A tryptophan on a strand near the N terminus marks this site on a plasmid stabilization protein from Polaribacter. Around it lie helices bearing aromatic, aliphatic and acidic side chains, and farther along the site a loop leads into another strand. The binder is an antibody Fv. All structures and outcomes described here are computational predictions, and none has been tested by experiment.

Target sequence: MIIKWTDLAYDSFEDEIDFIINKWNKKEALKFSVLVQGFLILLEENPYLGKMSSYKGFRQFVLSTQTKIWYKIDEKMEIIYISFFWNNKKHPTNLIKYLK

Starting Fv: VH: DVQLQESGPSLVKPSQTLSLTCSVTGDSVSNRGWSWIRKFPGNRLEYMGYVTRLGVATYNPSLKSRISITRDTSKNQYYLDLNSVTTEDTATYYCANQNLNYWGQGTLVTVSA VL: DIVLTQSPATLSVTPGNSVSLSCRASQSIRFILHWYQQKSHESPRLLIKYASVRMSGIPSRFRGRGRGTRFRLSINSVETEDFGMYFCQQDKDFPPTFGGGTKLEIK

Modelled complex:
Amino acid sequence: MIIKWTDLAYDSFEDEIDFIINKWNKKEALKFSVLVQGFLILLEENPYLGKMSSYKGFRQFVLSTQTKIWYKIDEKMEIIYISFFWNNKKHPTNLIKYLK
Amino acid sequence: DVQLQESGPSLVKPSQTLSLTCSVTGDSVSNRGWSWIRKFPGNRLEYMGYVTRLGVATYNPSLKSRISITRDTSKNQYYLDLNSVTTEDTATYYCANQNLNYWGQGTLVTVSA
Amino acid sequence: DIVLTQSPATLSVTPGNSVSLSCRASQSIRFILHWYQQKSHESPRLLIKYASVRMSGIPSRFRGRGRGTRFRLSINSVETEDFGMYFCQQDKDFPPTFGGGTKLEIK
């Protein structure tokens, strides 16, 4: 399947990169970026790797101890929409805003 | 092991329809999305479009309504039709899977009077 | 469409030396850039996805890097089997687009 990113996905990815740089360094942020890139390749061939969430159409996958990736599948167009990255230290109320 | 093979005419006259077949072995045509790509003289590559597992096609806007990509699951094949060709459509045509990691050998199609 | 510009158009190298191939995008494609090798009379072969991830079976002498608009493919200690054309391809926006290629040839 083809992968596309929403604007929120780009913004939340950059937020995770900024968080890692501020807490640790650029080297650790690079490791996270490589982790994401490897996951996207795996996801292209295995779209259903993420668990179905209680929110209609959203799937989630644990990338690291701090970060989940949330995505949707358009079965008709065979597009995986990366929806956002979620840091588990954020308040759960903010998660609901991303999910609508 | 997935293998792809293009077939069709090597010469097509201007204004005619270019029709190519991609034969798939090692996987069912219904299990993946499939693409057509062409390479012009001078090494310029153009992505033409793809068809999904459900038979829904999406095309490069540069080809407008001239292009059709279809499939036949019983023959394990998918097809390219390009209408109203000109000499500018002379290229090597490749079939490939949607993710472009399995490619056919390519077939040269020359458009000439 | 997003335009990819590859440079140089031709790169002559003696086997054993290292080279770097450049790909520049007309707008940011983040890291969604892929590299292909095409030898004479062969189909394209996917080498690297997402700027830096080598595909299975690709030798470690191939390394990709870059983000945004500037990308490089490095080949350390070029082998005779490495000669051919190299293309970059963006997959951020539909339609996917390709660079004009770099020909790697023996010096």

Binder residues carry the prefix VH or VL, and residues without a prefix belong to the target. Numbering runs sequentially along each chain and follows no antibody scheme. At the start, VL covers W5 and the helices, while VH meets M1, I2, E45 and the stretch from E75 to E78. Each variant is built on the best design so far, called the reference, and compared with it.

In the VH L54Y variant, predicted recognition of the target is about equal to that of the reference. The CDR-H2 leucine only grazes E75 and K76, and the tyrosine rests against E75. The added contact brings no evident benefit, and leucine stays.

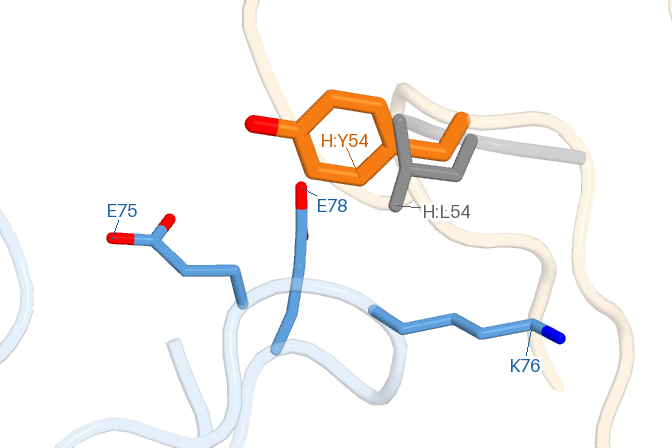
VH L54Y beside E75, K76 and E78, with the old side chain in gray, the new one in orange and target residues in blue. In every panel, a dashed line is a polar contact in that particular model; only those that persist from model to model count as bonds in the text.

VH Q98L renders the binder stickier toward the target in the model. In CDR-H3, glutamine lies against M1 and I2, and leucine keeps both while also reaching E78. A nonpolar side chain probably suits these greasy neighbors better than an amide does. Nearby, VH N99 trades its hydrogen bond with E45 for one to the M1 backbone, and VL K92 meets Y10. This variant becomes the reference.

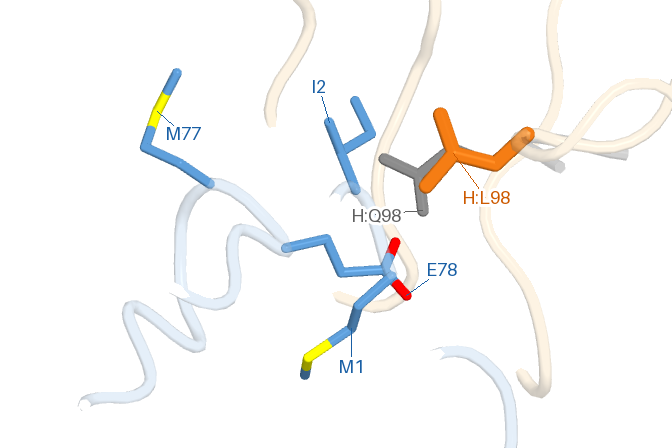
VH Q98L with M1, I2, M77 and E78.

When VH N99S is paired with VL F31E, predicted binding gets much worse. The changes remove the asparagine bonded to the M1 backbone and a CDR-L1 ring nestled among W5, F13, Q37 and L40, and no reliable complex emerges. Burying a charge in that largely hydrophobic patch is likely to be costly, but the two effects cannot be separated. Both changes are dropped.

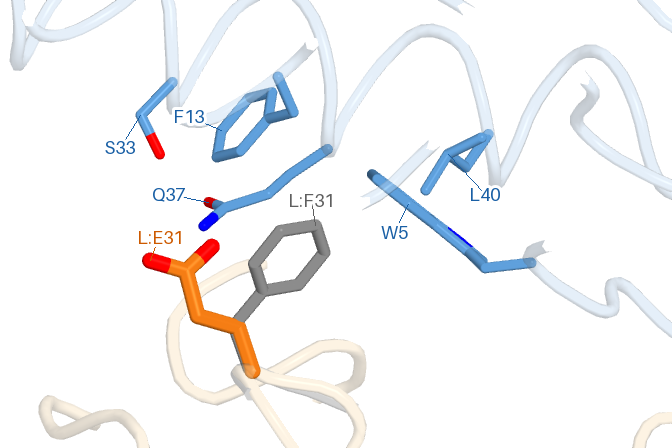
VL F31E laid onto the earlier design's pose, with W5, F13, S33, Q37 and L40.

The computed effect of VH T52N is unfavorable. Both CDR-H2 side chains hydrogen bond to the K76 backbone and touch E78, but only threonine also lies against M77. Among other shifts, VH Y50 loses its bond to the M77 backbone and VH L98 leaves E78. The compact, branched threonine seems to seat this loop better, and it is retained.

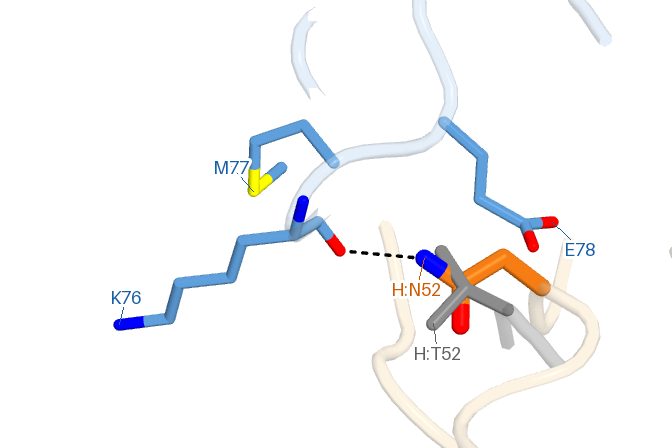
VH T52N with K76, M77 and E78.

For VH R53M together with VL V53L, predicted binding is sharply down. In the reference, the CDR-H2 arginine holds E78 through a salt bridge, side-chain packing and a backbone hydrogen bond, while the CDR-L2 valine sits against Q37 and I41. The variant cannot be placed with confidence, so the contacts do not reveal which change is responsible. Neither is kept.

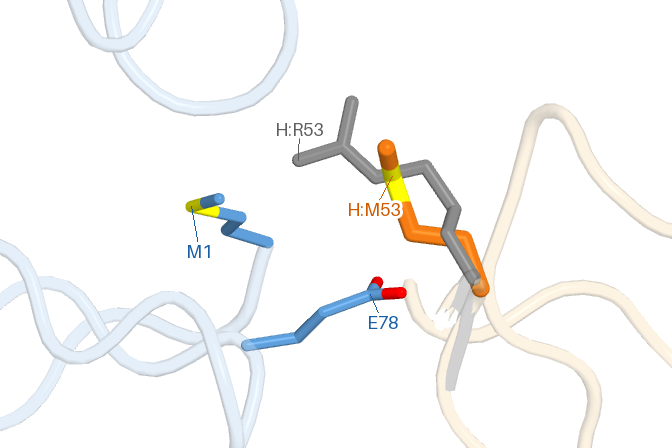
VH R53M with M1 and E78.

With VH R53Q and VL D91S in place, the binder is expected to bind the target better. Glutamine gives up the salt bridge to E78 but preserves the packing and the backbone hydrogen bond, so a positive charge appears dispensable here. In CDR-L3, aspartate skims I3 and K4, whereas serine skims only I3. VH L54 also settles against K76. The gain belongs to the pair, and both changes enter the reference.

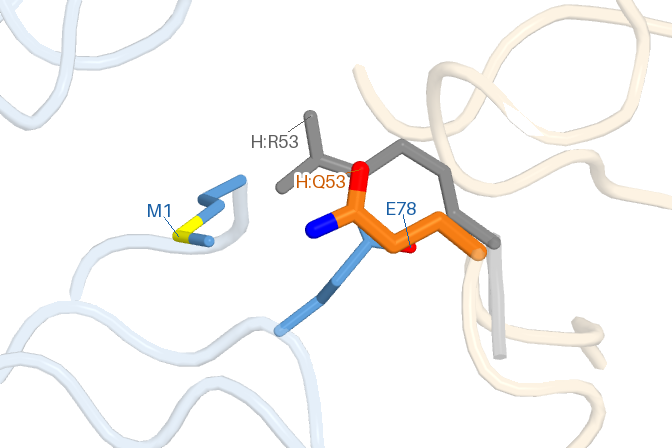
VH R53Q with M1 and E78.

In the VH N99L variant, predicted recognition is far poorer than in the reference. The CDR-H3 asparagine bonds to the M1 backbone and now also leans on E44. Leucine is similar in size but has no side-chain hydrogen bonding groups, which may be why the model finds no dependable binding arrangement. Asparagine stays.

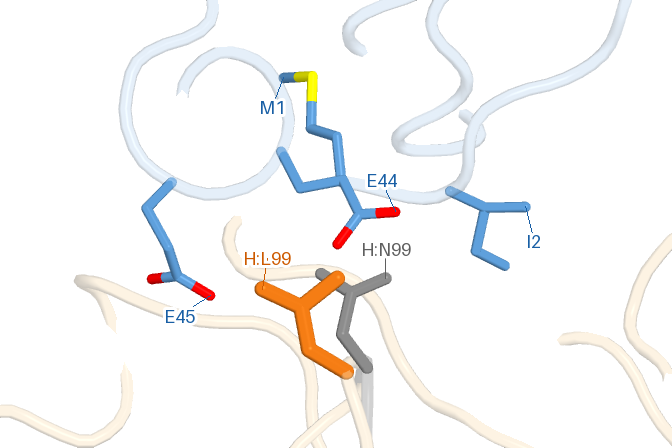
VH N99L laid onto the earlier design's pose, with M1, I2, E44 and E45.

VH L54F leaves the modelled binder about as sticky as before. Leucine lies against K76, and phenylalanine turns to E75 instead, much as tyrosine does. An aromatic ring here seems to offer no net advantage, and the reference stands.

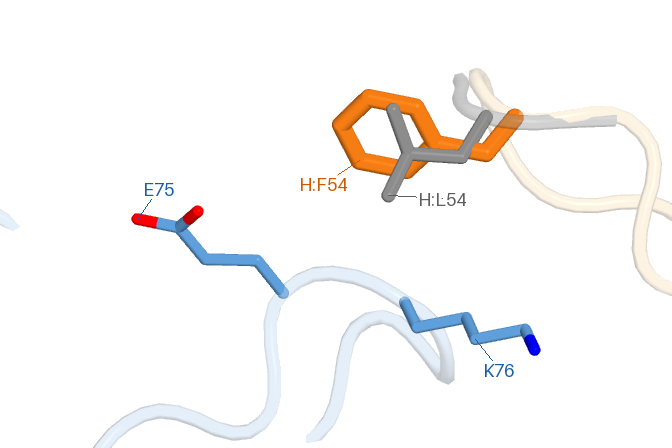
VH L54F with E75 and K76.

When VH R32F is combined with VH N97Q, predicted binding gets worse. The CDR-H1 arginine forms a salt bridge with E45, while phenylalanine merely brushes E78. VH position 97 has no lasting target contact in either form. VH L98 and VH N99 both let go of M1, and VL Y50 no longer packs against E44. The missing salt bridge is a plausible cause, although an indirect effect of VH N97Q cannot be excluded. The pair is discarded.

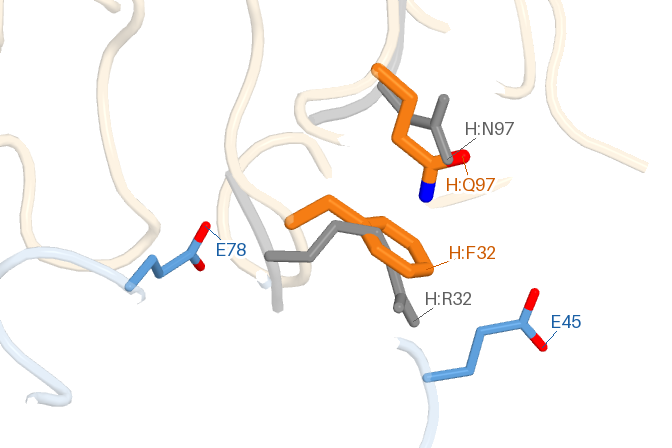
VH R32F and VH N97Q with E45 and E78.

The computed effect of VH G33E with VH L98F is strongly unfavorable. The CDR-H1 glycine hydrogen bonds to E78 through its backbone, and the leucine fits against M1, I2 and E78. The variant yields no trustworthy complex. Charge repulsion from E78 or crowding by either larger side chain could be at fault, and neither change is adopted.

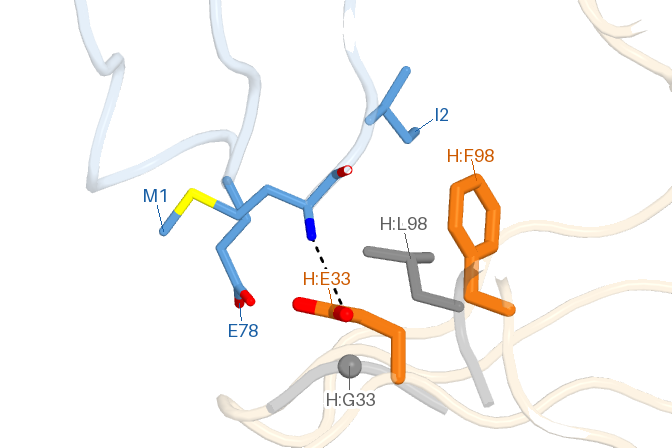
VH L98F and VH G33E with M1, I2 and E78.

For VH G33K alone, predicted binding is also far down. The glycine's backbone bond to E78 gives way to a complex too uncertain to interpret. Since lysine should complement the charge of E78, a lack of room, or a backbone shape that needs glycine, is a likelier explanation than charge. Glycine remains.

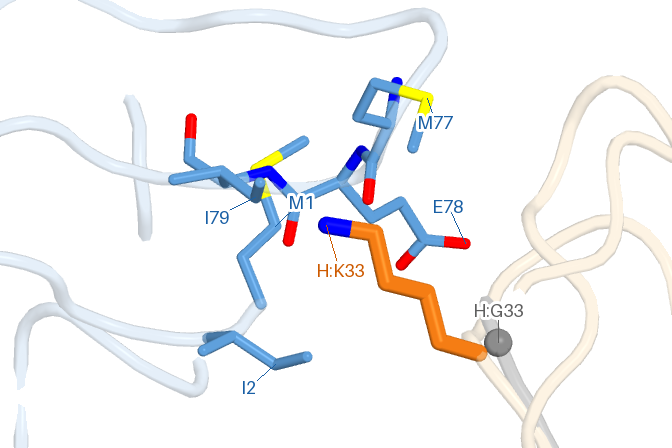
VH G33K laid onto the earlier design's pose, with M1, I2, M77, E78 and I79.

With VH V56S in place, the binder is expected to bind less well. The CDR-H2 valine packs against K76, whereas serine hydrogen bonds to that residue's backbone. A bond that must compete with water may not repay the loss of nonpolar contact, and valine is kept.

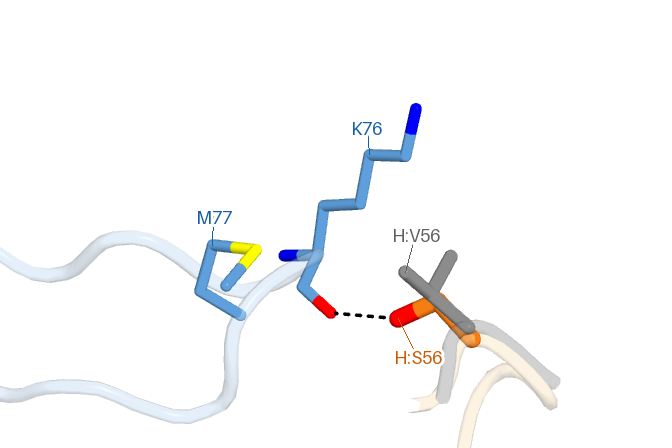
VH V56S with K76 and M77.

In the VL F31I variant, predicted recognition is much poorer than in the reference. Phenylalanine spans W5, F13, Q37 and L40, but isoleucine reaches only Q37, and across the interface VH L54 slips off K76. Hydrophobicity alone is evidently insufficient, as the patch seems to need the breadth of an aromatic ring. Phenylalanine stays.

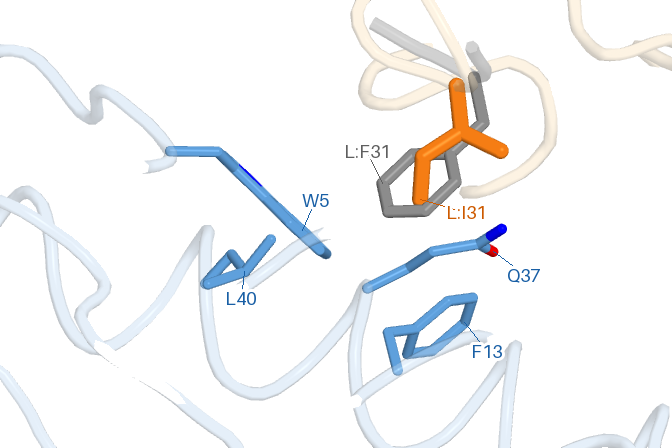
VL F31I with W5, F13, Q37 and L40.

VH T58G with VL S52D renders the binder far less sticky in the model. The threonine has only a glancing contact with M77, and the CDR-L2 serine hydrogen bonds to Q37. No credible complex is obtained. Aspartate may fit poorly against the helix, or glycine may loosen CDR-H2, but this variant cannot distinguish the two. Both are left out.

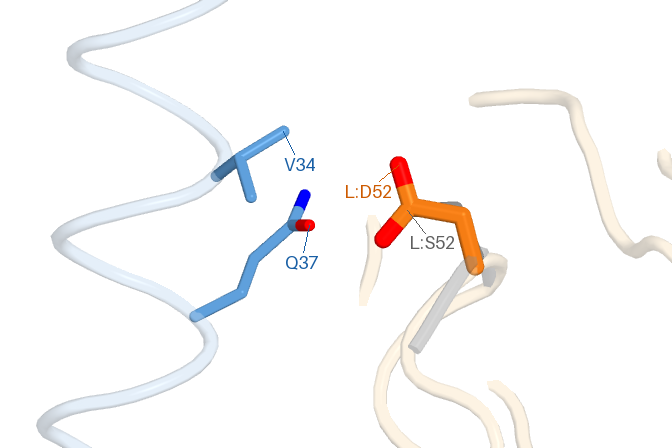
VL S52D laid onto the earlier design's pose, with V34 and Q37.

When it comes to VH N99Y, predicted binding gets much worse. Asparagine links the M1 backbone with E44, and with tyrosine the model cannot settle on a bound position. Its hydroxyl can form hydrogen bonds, but at the end of a bulky ring it probably cannot stand in for the short amide. The reference is unchanged.

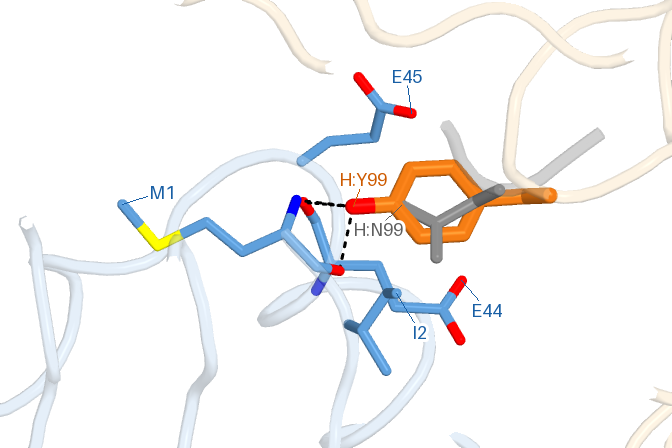
VH N99Y with M1, I2, E44 and E45.

The computed effect of VL R30H is favorable. Both arginine and histidine at this CDR-L1 position lie against Y10, and with histidine VL I32 joins the contact. The compact ring may let the loop fit more closely around the tyrosine. This variant becomes the reference.

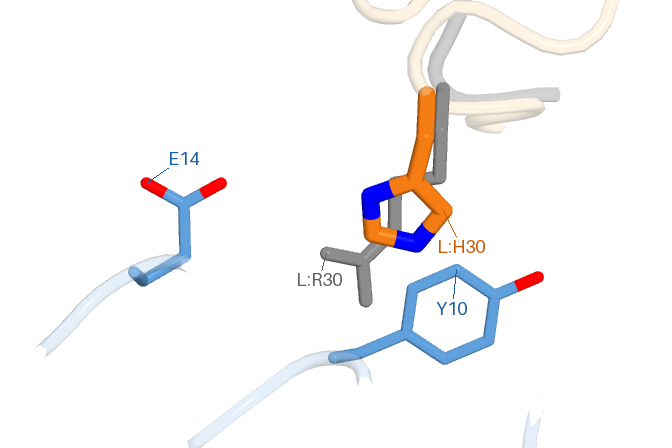
VL R30H with Y10 and E14.

For VH N99L, now made on the reference carrying VL H30, predicted binding is down. This time a complex is modelled, in which leucine keeps the contact with E44 but lacks the hydrogen bond to M1. That supports the inference that the amide's bond matters, and asparagine is again retained.

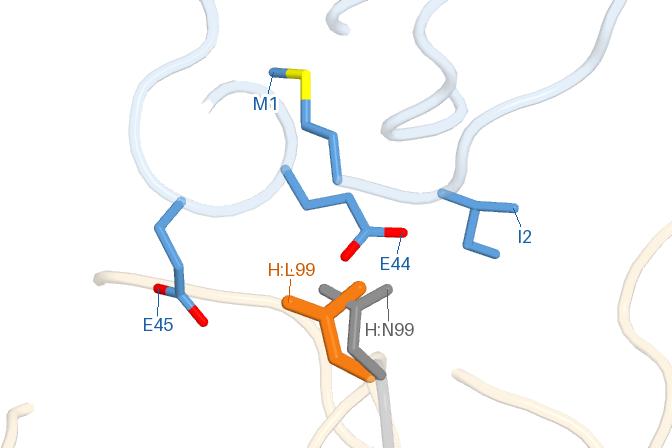
VH N99L with M1, I2, E44 and E45.

With VH Q53R and VH L54E in place, the binder is expected to bind about the same. Arginine keeps the glutamine's contacts with E78 and adds salt bridges to E75 and E78. Glutamate gives up the leucine's packing against K76 and only skirts it and E75, while VL H30 gains W5 and F13. The changes may offset each other, or each may matter little. Neither is carried forward.

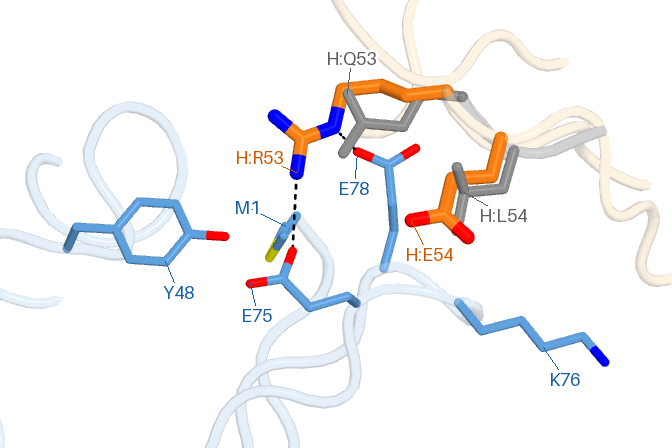
VH Q53R and VH L54E with M1, Y48, E75, K76 and E78.

The best design overall carries VH R53Q, VH Q98L, VL R30H and VL D91S. It is predicted to bind far better than the starting Fv, and its interface is modelled with confidence.

Final Fv: VH: DVQLQESGPSLVKPSQTLSLTCSVTGDSVSNRGWSWIRKFPGNRLEYMGYVTQLGVATYNPSLKSRISITRDTSKNQYYLDLNSVTTEDTATYYCANLNLNYWGQGTLVTVSA VL: DIVLTQSPATLSVTPGNSVSLSCRASQSIHFILHWYQQKSHESPRLLIKYASVRMSGIPSRFRGRGRGTRFRLSINSVETEDFGMYFCQQSKDFPPTFGGGTKLEIK

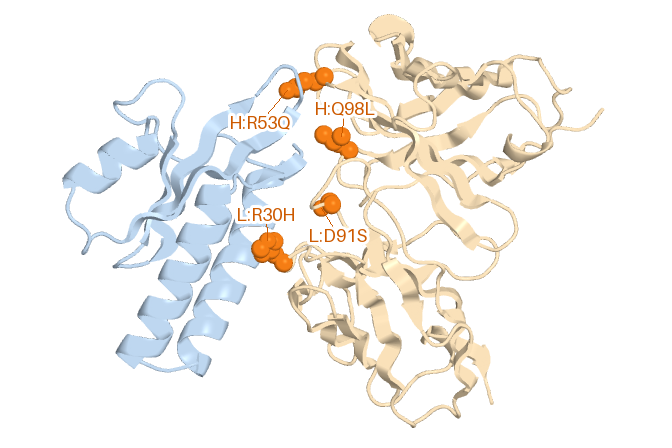
The whole final complex, with the target in pale blue, the binder in pale orange and side chains that differ from the start as orange spheres.

On the helical side of this target, the predictions favor a broad aromatic ring at VL 31 to cover W5, F13 and L40, with histidine at VL 30 against Y10. VL K49, VL Y50, VL S52, VL V53 and VL R67 supply the surrounding contacts with E14, Q37, I41 and E44, although none is tested alone. The backbones of VL S91 and VL K92 hydrogen bond to K4.

At the target's N terminus, the predictions favor leucine at VH 98 against M1 and I2, and asparagine at VH 99 to bond with the M1 backbone. Arginine at VH 32 probably helps by pairing with E45. Along K76 to E78, they favor glycine at VH 33, threonine at VH 52 and valine at VH 56. VH 53 can hold E78 with glutamine or arginine, and VH 54 tolerates leucine or an aromatic ring.

The changes to avoid are those that shrink the VL 31 ring, put a long side chain at VH 33, replace the VH 99 amide, or trade snug packing in CDR-H2 for a more polar side chain at VH 52 or VH 56. In these models, close fit and well-placed hydrogen bonds to the target's backbone appear to count for more than added salt bridges.